Side-chain replacements in an antibody Fv modelled against Cas2

The target is the CRISPR-associated endoribonuclease Cas2: MTENMYYVAYDITDNDVRTAVIQILKNAGFTRIQKSVFCGKISGQQKKDIIEMVKTQITDNDSFYMFLACKQCFGKITIVGKPFDKEYVSNEKGAEVF

The starting heavy (HC) and light (LC) chains, each numbered sequentially, are: VH: EVKLLESGPGLVQPSQTLSLTCTVSGFSLTSYIVSWVRQPPGKGLEWIAAIGVFGNKQYNSALKSRLSINRDTSKSQVFLKMNSLQTEDTAIYFCTRGVGLSGLDYWGPGTMVTVSS VL: DIQMTQSPPSLSASLGDKVTITCQASQDIFGEVAWYQQKPGKAPRQLIRYASKLALGTPSRFSGSGSGRDFSFSISNVASEDIASYYCLQYTTPYTFGAGTKLEIK

The two are predicted to dock like this:
Amino acid sequence: MTENMYYVAYDITDNDVRTAVIQILKNAGFTRIQKSVFCGKISGQQKKDIIEMVKTQITDNDSFYMFLACKQCFGKITIVGKPFDKEYVSNEKGAEVF
Amino acid sequence: EVKLLESGPGLVQPSQTLSLTCTVSGFSLTSYIVSWVRQPPGKGLEWIAAIGVFGNKQYNSALKSRLSINRDTSKSQVFLKMNSLQTEDTAIYFCTRGVGLSGLDYWGPGTMVTVSS
Amino acid sequence: DIQMTQSPPSLSASLGDKVTITCQASQDIFGEVAWYQQKPGKAPRQLIRYASKLALGTPSRFSGSGSGRDFSFSISNVASEDIASYYCLQYTTPYTFGAGTKLEIK
Repeated sequence: MTENMYYVAYDITDNDVRTAVIQILKNAGFTRIQKSVFCGKISGQQKKDIIEMVKTQITDNDSFYMFLACKQCFGKITIVGKPFDKEYVSNEKGAEVF
Repeated sequence: EVKLLESGPGLVQPSQTLSLTCTVSGFSLTSYIVSWVRQPPGKGLEWIAAIGVFGNKQYNSALKSRLSINRDTSKSQVFLKMNSLQTEDTAIYFCTRGVGLSGLDYWGPGTMVTVSS
Repeated sequence: DIQMTQSPPSLSASLGDKVTITCQASQDIFGEVAWYQQKPGKAPRQLIRYASKLALGTPSRFSGSGSGRDFSFSISNVASEDIASYYCLQYTTPYTFGAGTKLEIK
């Protein structure tokens, strides 16, 4: 199965709904990189499964966006401030020095 | 109800491969994350690996080159292999269940692994 | 990886005291911290999840607080059954335990 990197950004105001969406993302192996931003590597079928689960939680006033990132594009992200571990999120390497 | 039980060889020699099995009941491996955590005698807890709801794998970065985690969802089993054992790998190995914002909520009793020539 | 700096490494208390243990993360962990009690020869037991929520069966004299990078765990009215080691865990990006705190009764 082909896996791709995705960024997820959401705007969800109800605390219980937001908690449910966060749990879906974390269970799917996404890494939380900012308060409302996650990053993870998933297949096309897993993307569909996540979307269906999120649809059961959110309302018309909420938003949930998934942004595809190509492998080369993911390596070129500009980060200002505290970084996240790109290699951990992408599962591209073994042991790392931090 | 929710239970995890580790099994392993007990005593192994340096350079050999460790094979551990975690047998779970009371929940589905397709709904929860399972992790392995170890504790050397008299020392703290160290997370080593996890397998997620989709079968996605995560490893402790310092150990990743020696680790392999797999599962058989139909048998409710999670497997850990660790190559190139050294005496420093002597520890109690726990399997434990994870879920989203709850962290590691249920633990097995652990299995002692001694690496000695 | 996220480092978790737990303090103090050991703590001596009298029965009935209030004690506080801290963990500082190397970056914001969005409240994704849990606290564990471990007695000798036993598996850890989760007491607190998501910074401040009591795990099932946790007595109310245990509490957690904090946000951002700074988290605290407290035991009010310390009892002899509280003699144990205590660990924080961050579970934002891969799991990291604090080094632990041994609680003794003087």

All structures and binding effects are computed estimates that await experimental testing.

Trial 1. LC Tyr50 to Leu, compared with the starting design, is predicted to roughly preserve affinity. This CDR-L2 tyrosine only grazes Cas2 Arg32 and leucine makes no lasting contact, so the ring probably contributes little. The starting sequence remains the working design.

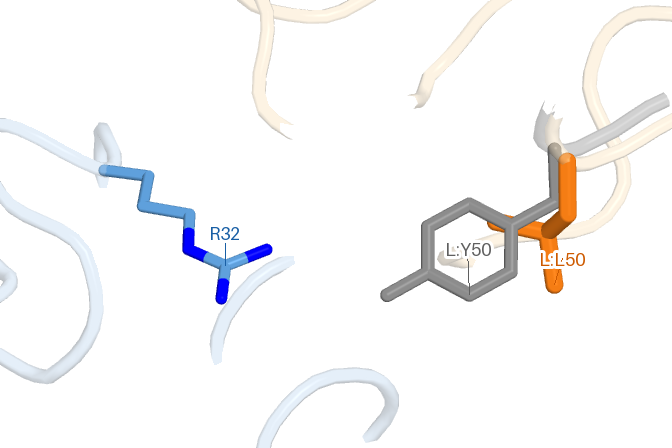
LC Tyr50 to Leu beside Cas2 Arg32, with the old side chain gray, the new one orange and the target blue. These views use one predicted model apiece and draw its polar contacts as dashes; the text goes by what most predictions agree on, which may be fewer bonds.

Trial 2. On this prediction, HC Val53 to Thr with HC Phe54 to Gln would make binding weaker. In CDR-H2, the valine rests against Cas2 Asn27, and the phenylalanine against Ala28, Gln46 and Ile50. The variant has no reliable modelled complex, but the two polar replacements plausibly sacrifice hydrophobic packing. Neither is kept.

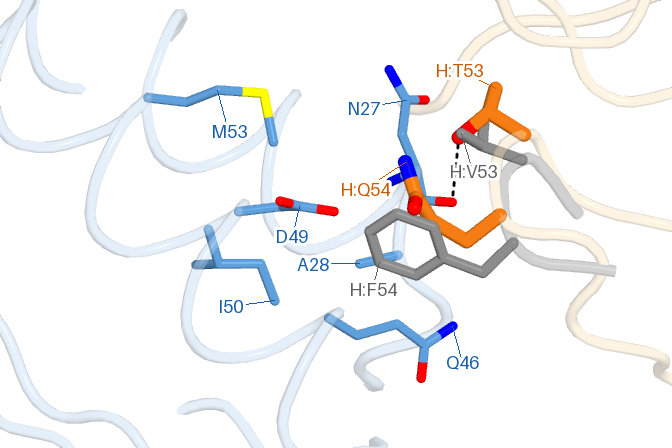
HC Val53 to Thr and Phe54 to Gln, with Cas2 Asn27, Ala28, Gln46 and Ile50.

Trial 3. HC Ile33 to Phe with LC Phe30 to Gly is a large predicted loss for binding. The CDR-H1 isoleucine only skims Cas2 Lys26 and Asn27, whereas the CDR-L1 phenylalanine lies against Arg32, Gln34 and Lys35. Glycine removes that packing surface, but the variant cannot be placed with confidence and the two effects cannot be separated. Both are discarded.

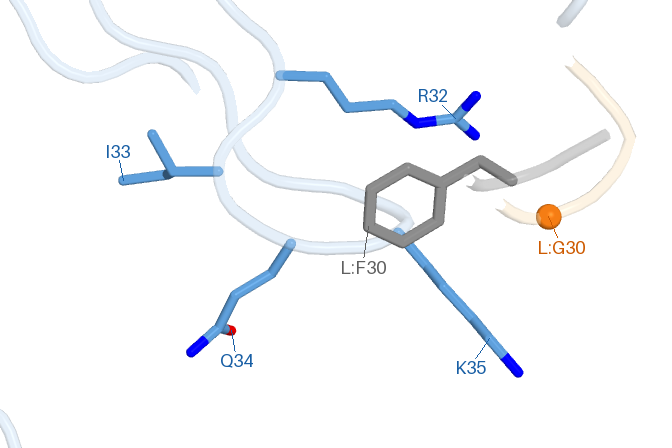
LC Phe30 to Gly, with Cas2 Arg32 through Lys35.

Trial 4. The pair HC Lys57 to Val and LC Tyr91 to Arg is computed to underperform the working design. Valine gives up a marginal CDR-H2 contact with Cas2 Asn91. In CDR-L3, arginine keeps the backbone hydrogen bond to Cas2 Lys26 but brings a positive charge close to it, and LC Glu32 stops packing against that lysine. Repulsion may contribute, and the pair is dropped.

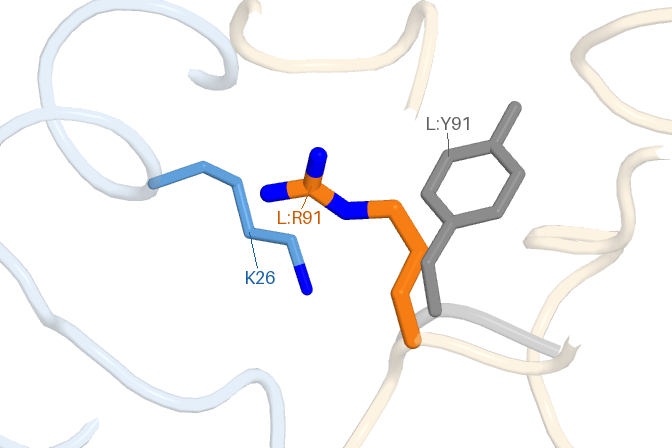
LC Tyr91 to Arg, with Cas2 Lys26.

Trial 5. The variant carrying HC Val99 to Ala and LC Phe30 to Leu is expected to bind far worse. The CDR-H3 valine only brushes Cas2 Asn27, while leucine replaces the ring that covers Cas2 Arg32, Gln34 and Lys35. Without a dependable structure, the new contacts are unknown. The working design stands.

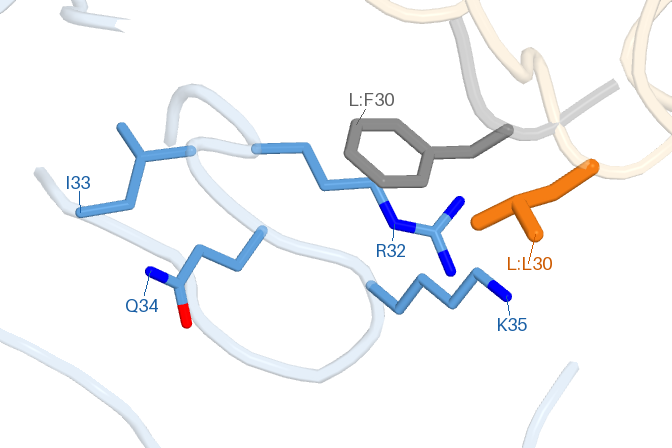
LC Phe30 to Leu, with Cas2 Arg32 through Lys35.

Trial 6. HC Gly100 to Asp with LC Pro94 to Ile is predicted to reduce affinity sharply. The CDR-H3 glycine hydrogen-bonds through its backbone to Cas2 Asn27, and the CDR-L3 proline sits against Cas2 Tyr88. Larger side chains might crowd either site, although no trustworthy model emerges to show this. Neither is retained.

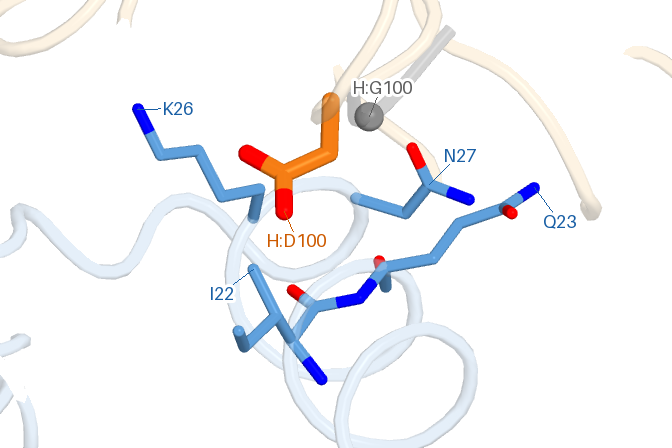
HC Gly100 to Asp, with Cas2 Ile22, Gln23, Lys26 and Asn27.

Trial 7. By calculation, HC Val53 to Ile with LC Pro94 to Ala would make binding stronger. Isoleucine, one carbon larger, reaches Cas2 Ala28 as well as Asn27. Alanine still packs against Cas2 Tyr88 and adds a backbone hydrogen bond to it, possibly because it has the amide hydrogen that proline lacks. Framework HC Lys64 also gains a hydrogen bond to the Cas2 Asn91 backbone. Either replacement could be responsible, and both enter the working design.

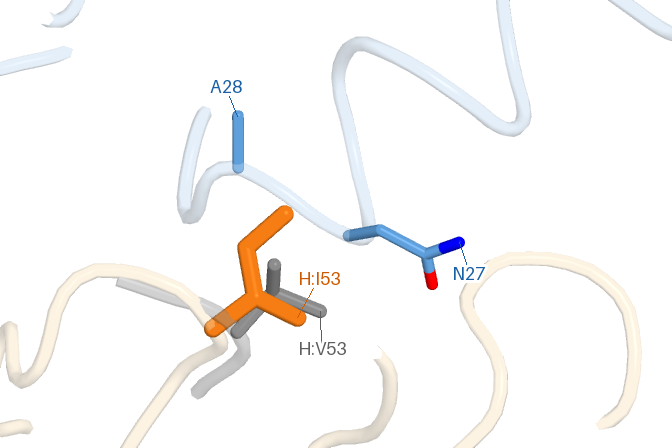
HC Val53 to Ile, with Cas2 Asn27 and Ala28.

Trial 8. HC Tyr59 to Ile with LC Asp28 to Pro is a large loss for modelled binding. Isoleucine forfeits the CDR-H2 tyrosine's faint contacts with Cas2 Tyr88 and Asn91. In CDR-L1, proline gains a backbone hydrogen bond to Cas2 Lys82, but neighboring LC Gln27 stops packing there. HC Lys64 also loses its hydrogen bonds to Cas2 Asn91, suggesting a disturbance beyond the replaced residues. The pair is set aside.

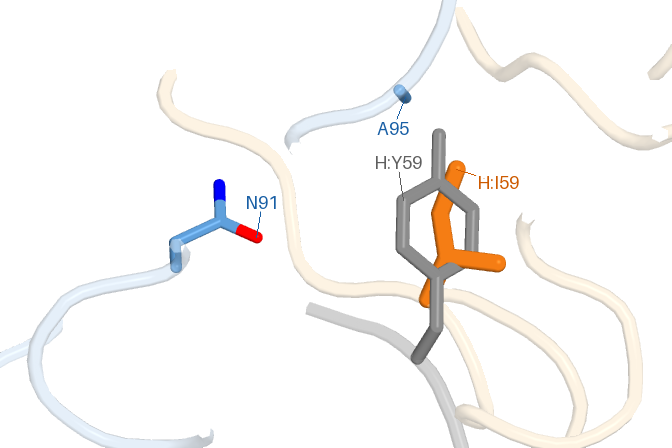
HC Tyr59 to Ile, with Cas2 Asn91 and Ala95.

Trial 9. The combination of HC Ile33 to Trp and LC Phe30 to Ile falls below the working design in predicted affinity. Tryptophan hydrogen-bonds to the Cas2 Asn27 backbone and packs against Asn27 and Gly29. However, HC Ile53 loses Cas2 Ala28 and HC Phe54 loses Cas2 Ile50, as though the bulky ring displaces CDR-H2. LC Ile30 retains Cas2 Arg32 and Lys35 but misses Gln34. Neither replacement is adopted.

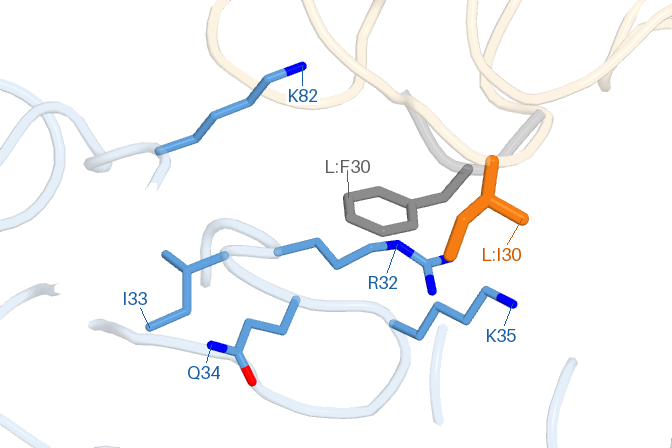
LC Phe30 to Ile, with Cas2 Arg32 through Lys35 and Lys82.

Trial 10. LC Thr92 to Phe is predicted to reduce affinity greatly. The CDR-L3 threonine lightly touches Cas2 Lys26, Thr31 and Arg32, whereas phenylalanine packs against Arg32 and forms a backbone hydrogen bond to Lys26. Elsewhere, some hydrogen bonds appear, but those from HC Lys64 to Cas2 Asn91 and HC Leu101 to Cas2 Gln23 vanish. These mixed changes do not clearly explain so large a loss. Threonine stays.

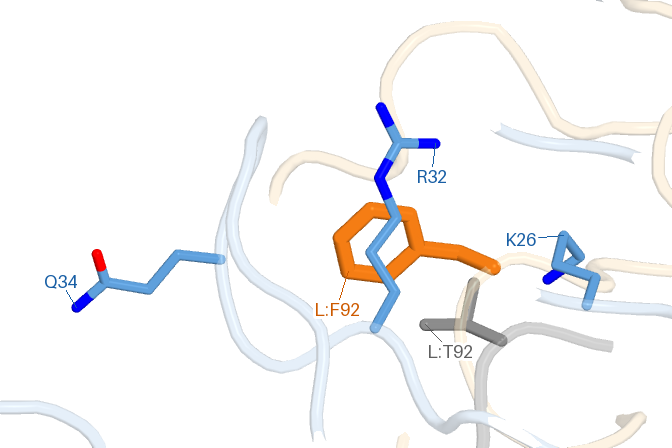
LC Thr92 to Phe, with Cas2 Lys26, Arg32 and Gln34.

Trial 11. On this prediction, LC Phe30 to Leu alone would make binding much weaker. Leucine keeps Cas2 Arg32 and Lys35 but not Gln34, and HC Lys64 again loses its bonds to Cas2 Asn91. In this background, a flat aromatic face may suit the target's long, positively charged side chains better than a branched aliphatic group. Phenylalanine is retained.

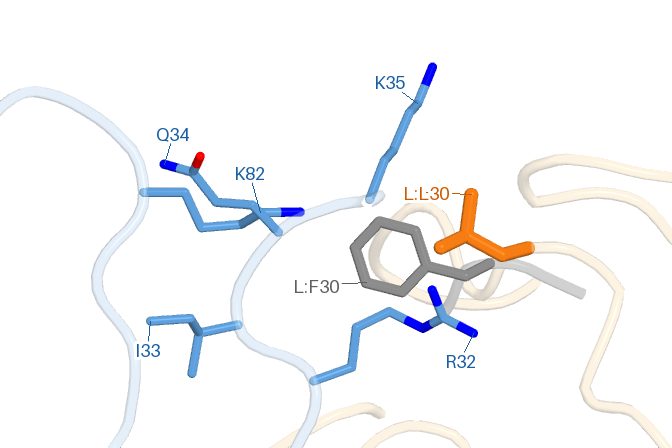
LC Phe30 to Leu, with Cas2 Arg32 through Lys35 and Lys82.

Trial 12. HC Gly52 to Tyr is a predicted gain for binding. Glycine makes no persistent contact, while tyrosine lies against Cas2 Ala28 and Gly29, apparently filling unused space beside CDR-H2. HC Ile53 gains a backbone-to-backbone hydrogen bond with Cas2 Asn27, and HC Gln58 bonds to the Cas2 Tyr88 backbone. The replacement joins the working design.

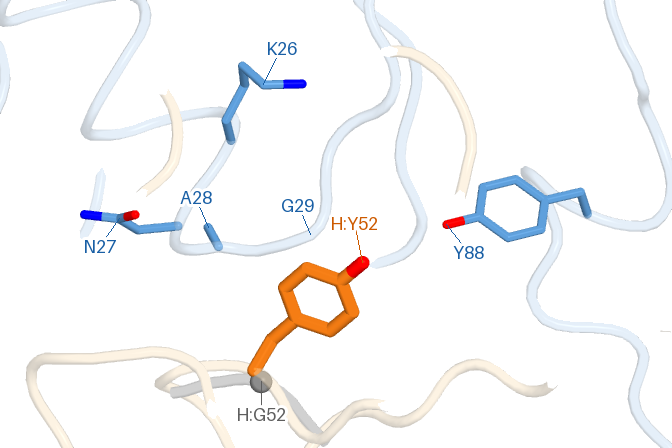
HC Gly52 to Tyr, with Cas2 Lys26 through Gly29 and Tyr88.

Trial 13. The pair LC Thr92 to Phe and LC Tyr95 to Met approximately matches the working design in computed affinity. Phenylalanine again engages Cas2 Lys26 and Arg32, while LC Glu32 loses its salt bridge to Cas2 Arg32 and LC Phe30 loses Cas2 Gln34. Neither residue at LC position 95 makes a stable target contact. The penalty of trial 10 is absent, perhaps because of the methionine or HC Tyr52, but the contacts do not say why. The pair is not kept.

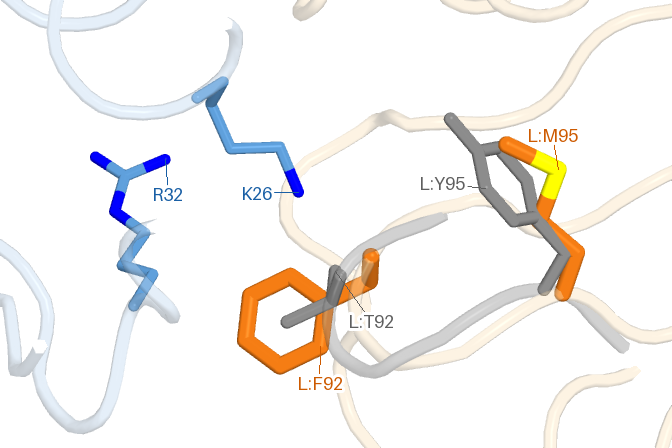
LC Thr92 to Phe and Tyr95 to Met, with Cas2 Lys26 and Arg32.

Trial 14. The variant with HC Asn56 to Gln and LC Tyr91 to Phe is expected to bind better. The CDR-H2 asparagine hydrogen-bonds to the Cas2 Ala28 backbone; glutamine, one methylene longer, instead bonds to Cas2 Glu3, Gln46 and the Lys41 backbone. LC Phe91 keeps the backbone bond to Cas2 Lys26, which needs no hydroxyl. The new polar network is a plausible cause, though neither replacement is tested alone. Both are carried forward.

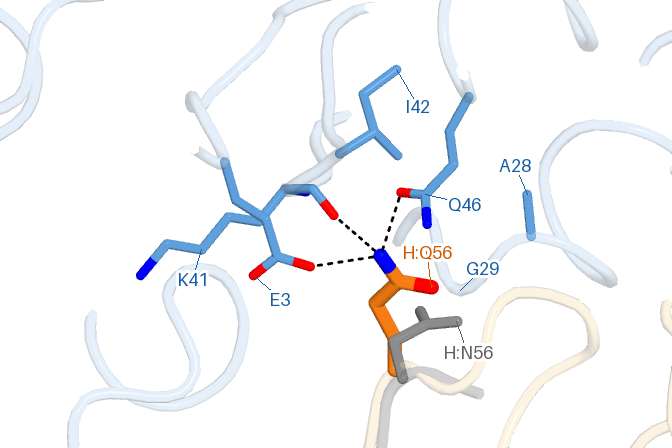
HC Asn56 to Gln, with Cas2 Glu3, Ala28, Lys41 and Gln46.

Trial 15. HC Lys57 to Asn with LC Thr92 to Asp is predicted to leave affinity about the same. Asparagine hydrogen-bonds to Cas2 Asn91, as the lysine does through its backbone. Aspartate adds a salt bridge with Cas2 Arg32 and a backbone bond to Lys26. Lost packing of HC Gln58 on Cas2 Asn91 and LC Phe30 on Cas2 Gln34 may offset these gains. The working design is unchanged.

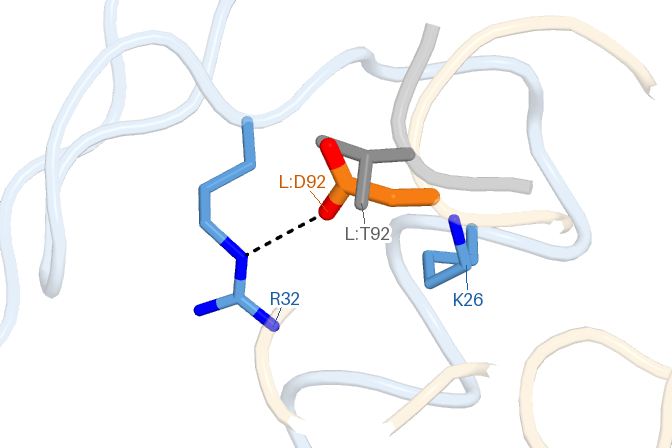
LC Thr92 to Asp, with Cas2 Lys26 and Arg32.

Trial 16. As modelled, HC Phe54 to Tyr with LC Phe30 to Leu would make binding little different. Tyrosine keeps Cas2 Ala28, Gln46 and Ile50 and adds a backbone hydrogen bond to Gln46, but loses Asp49 and Met53. Leucine again misses Cas2 Gln34, yet the large penalty of trial 11 does not recur. The tyrosine or the intervening replacements may compensate. Neither new residue is adopted.

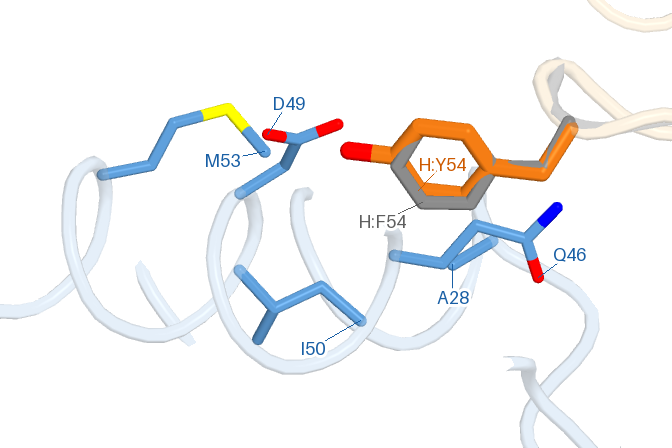
HC Phe54 to Tyr, with Cas2 Ala28, Gln46, Asp49, Ile50 and Met53.

The best design is that of trial 14, carrying HC Tyr52, Ile53 and Gln56 and LC Phe91 and Ala94. Its interface is modelled with confidence, and it is predicted to bind far better than the start.

Final sequence: VH: EVKLLESGPGLVQPSQTLSLTCTVSGFSLTSYIVSWVRQPPGKGLEWIAAIYIFGQKQYNSALKSRLSINRDTSKSQVFLKMNSLQTEDTAIYFCTRGVGLSGLDYWGPGTMVTVSS VL: DIQMTQSPPSLSASLGDKVTITCQASQDIFGEVAWYQQKPGKAPRQLIRYASKLALGTPSRFSGSGSGRDFSFSISNVASEDIASYYCLQFTTAYTFGAGTKLEIK

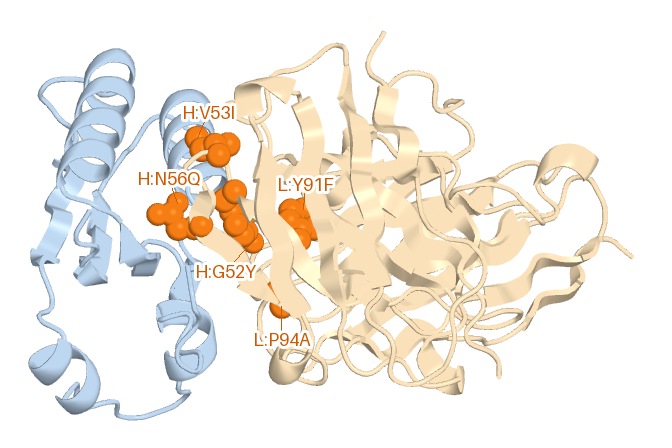
The final complex, with Cas2 pale blue, the Fv pale orange and side chains that differ from the start as orange spheres.

The predictions favor a binder that surrounds Cas2 Lys26 through Gly29. In CDR-H2, they favor aromatic rings at HC positions 52 and 54, a branched hydrophobic residue at 53, and an amide at 56 long enough to reach Cas2 Glu3 and Gln46. HC Gly100 and Leu101 hold the target helix from Thr19 to Asn27. Around Cas2 Lys26, Arg32 and Lys35, the favored arrangement has acidic LC Glu32, an uncharged ring at LC position 91 and, most dependably, phenylalanine at LC position 30. Small LC Ala94 and polar HC Gln58 engage Cas2 Tyr88.

Paired replacements argue tentatively against positive charge beside Cas2 Lys26, making HC positions 53 and 54 both polar, and adding bulk at HC positions 33 or 100. Single replacements argue against leucine at LC position 30 and phenylalanine at LC position 92, although each is tolerated in another combination. Added local contacts do not reliably improve predicted binding when others are lost elsewhere.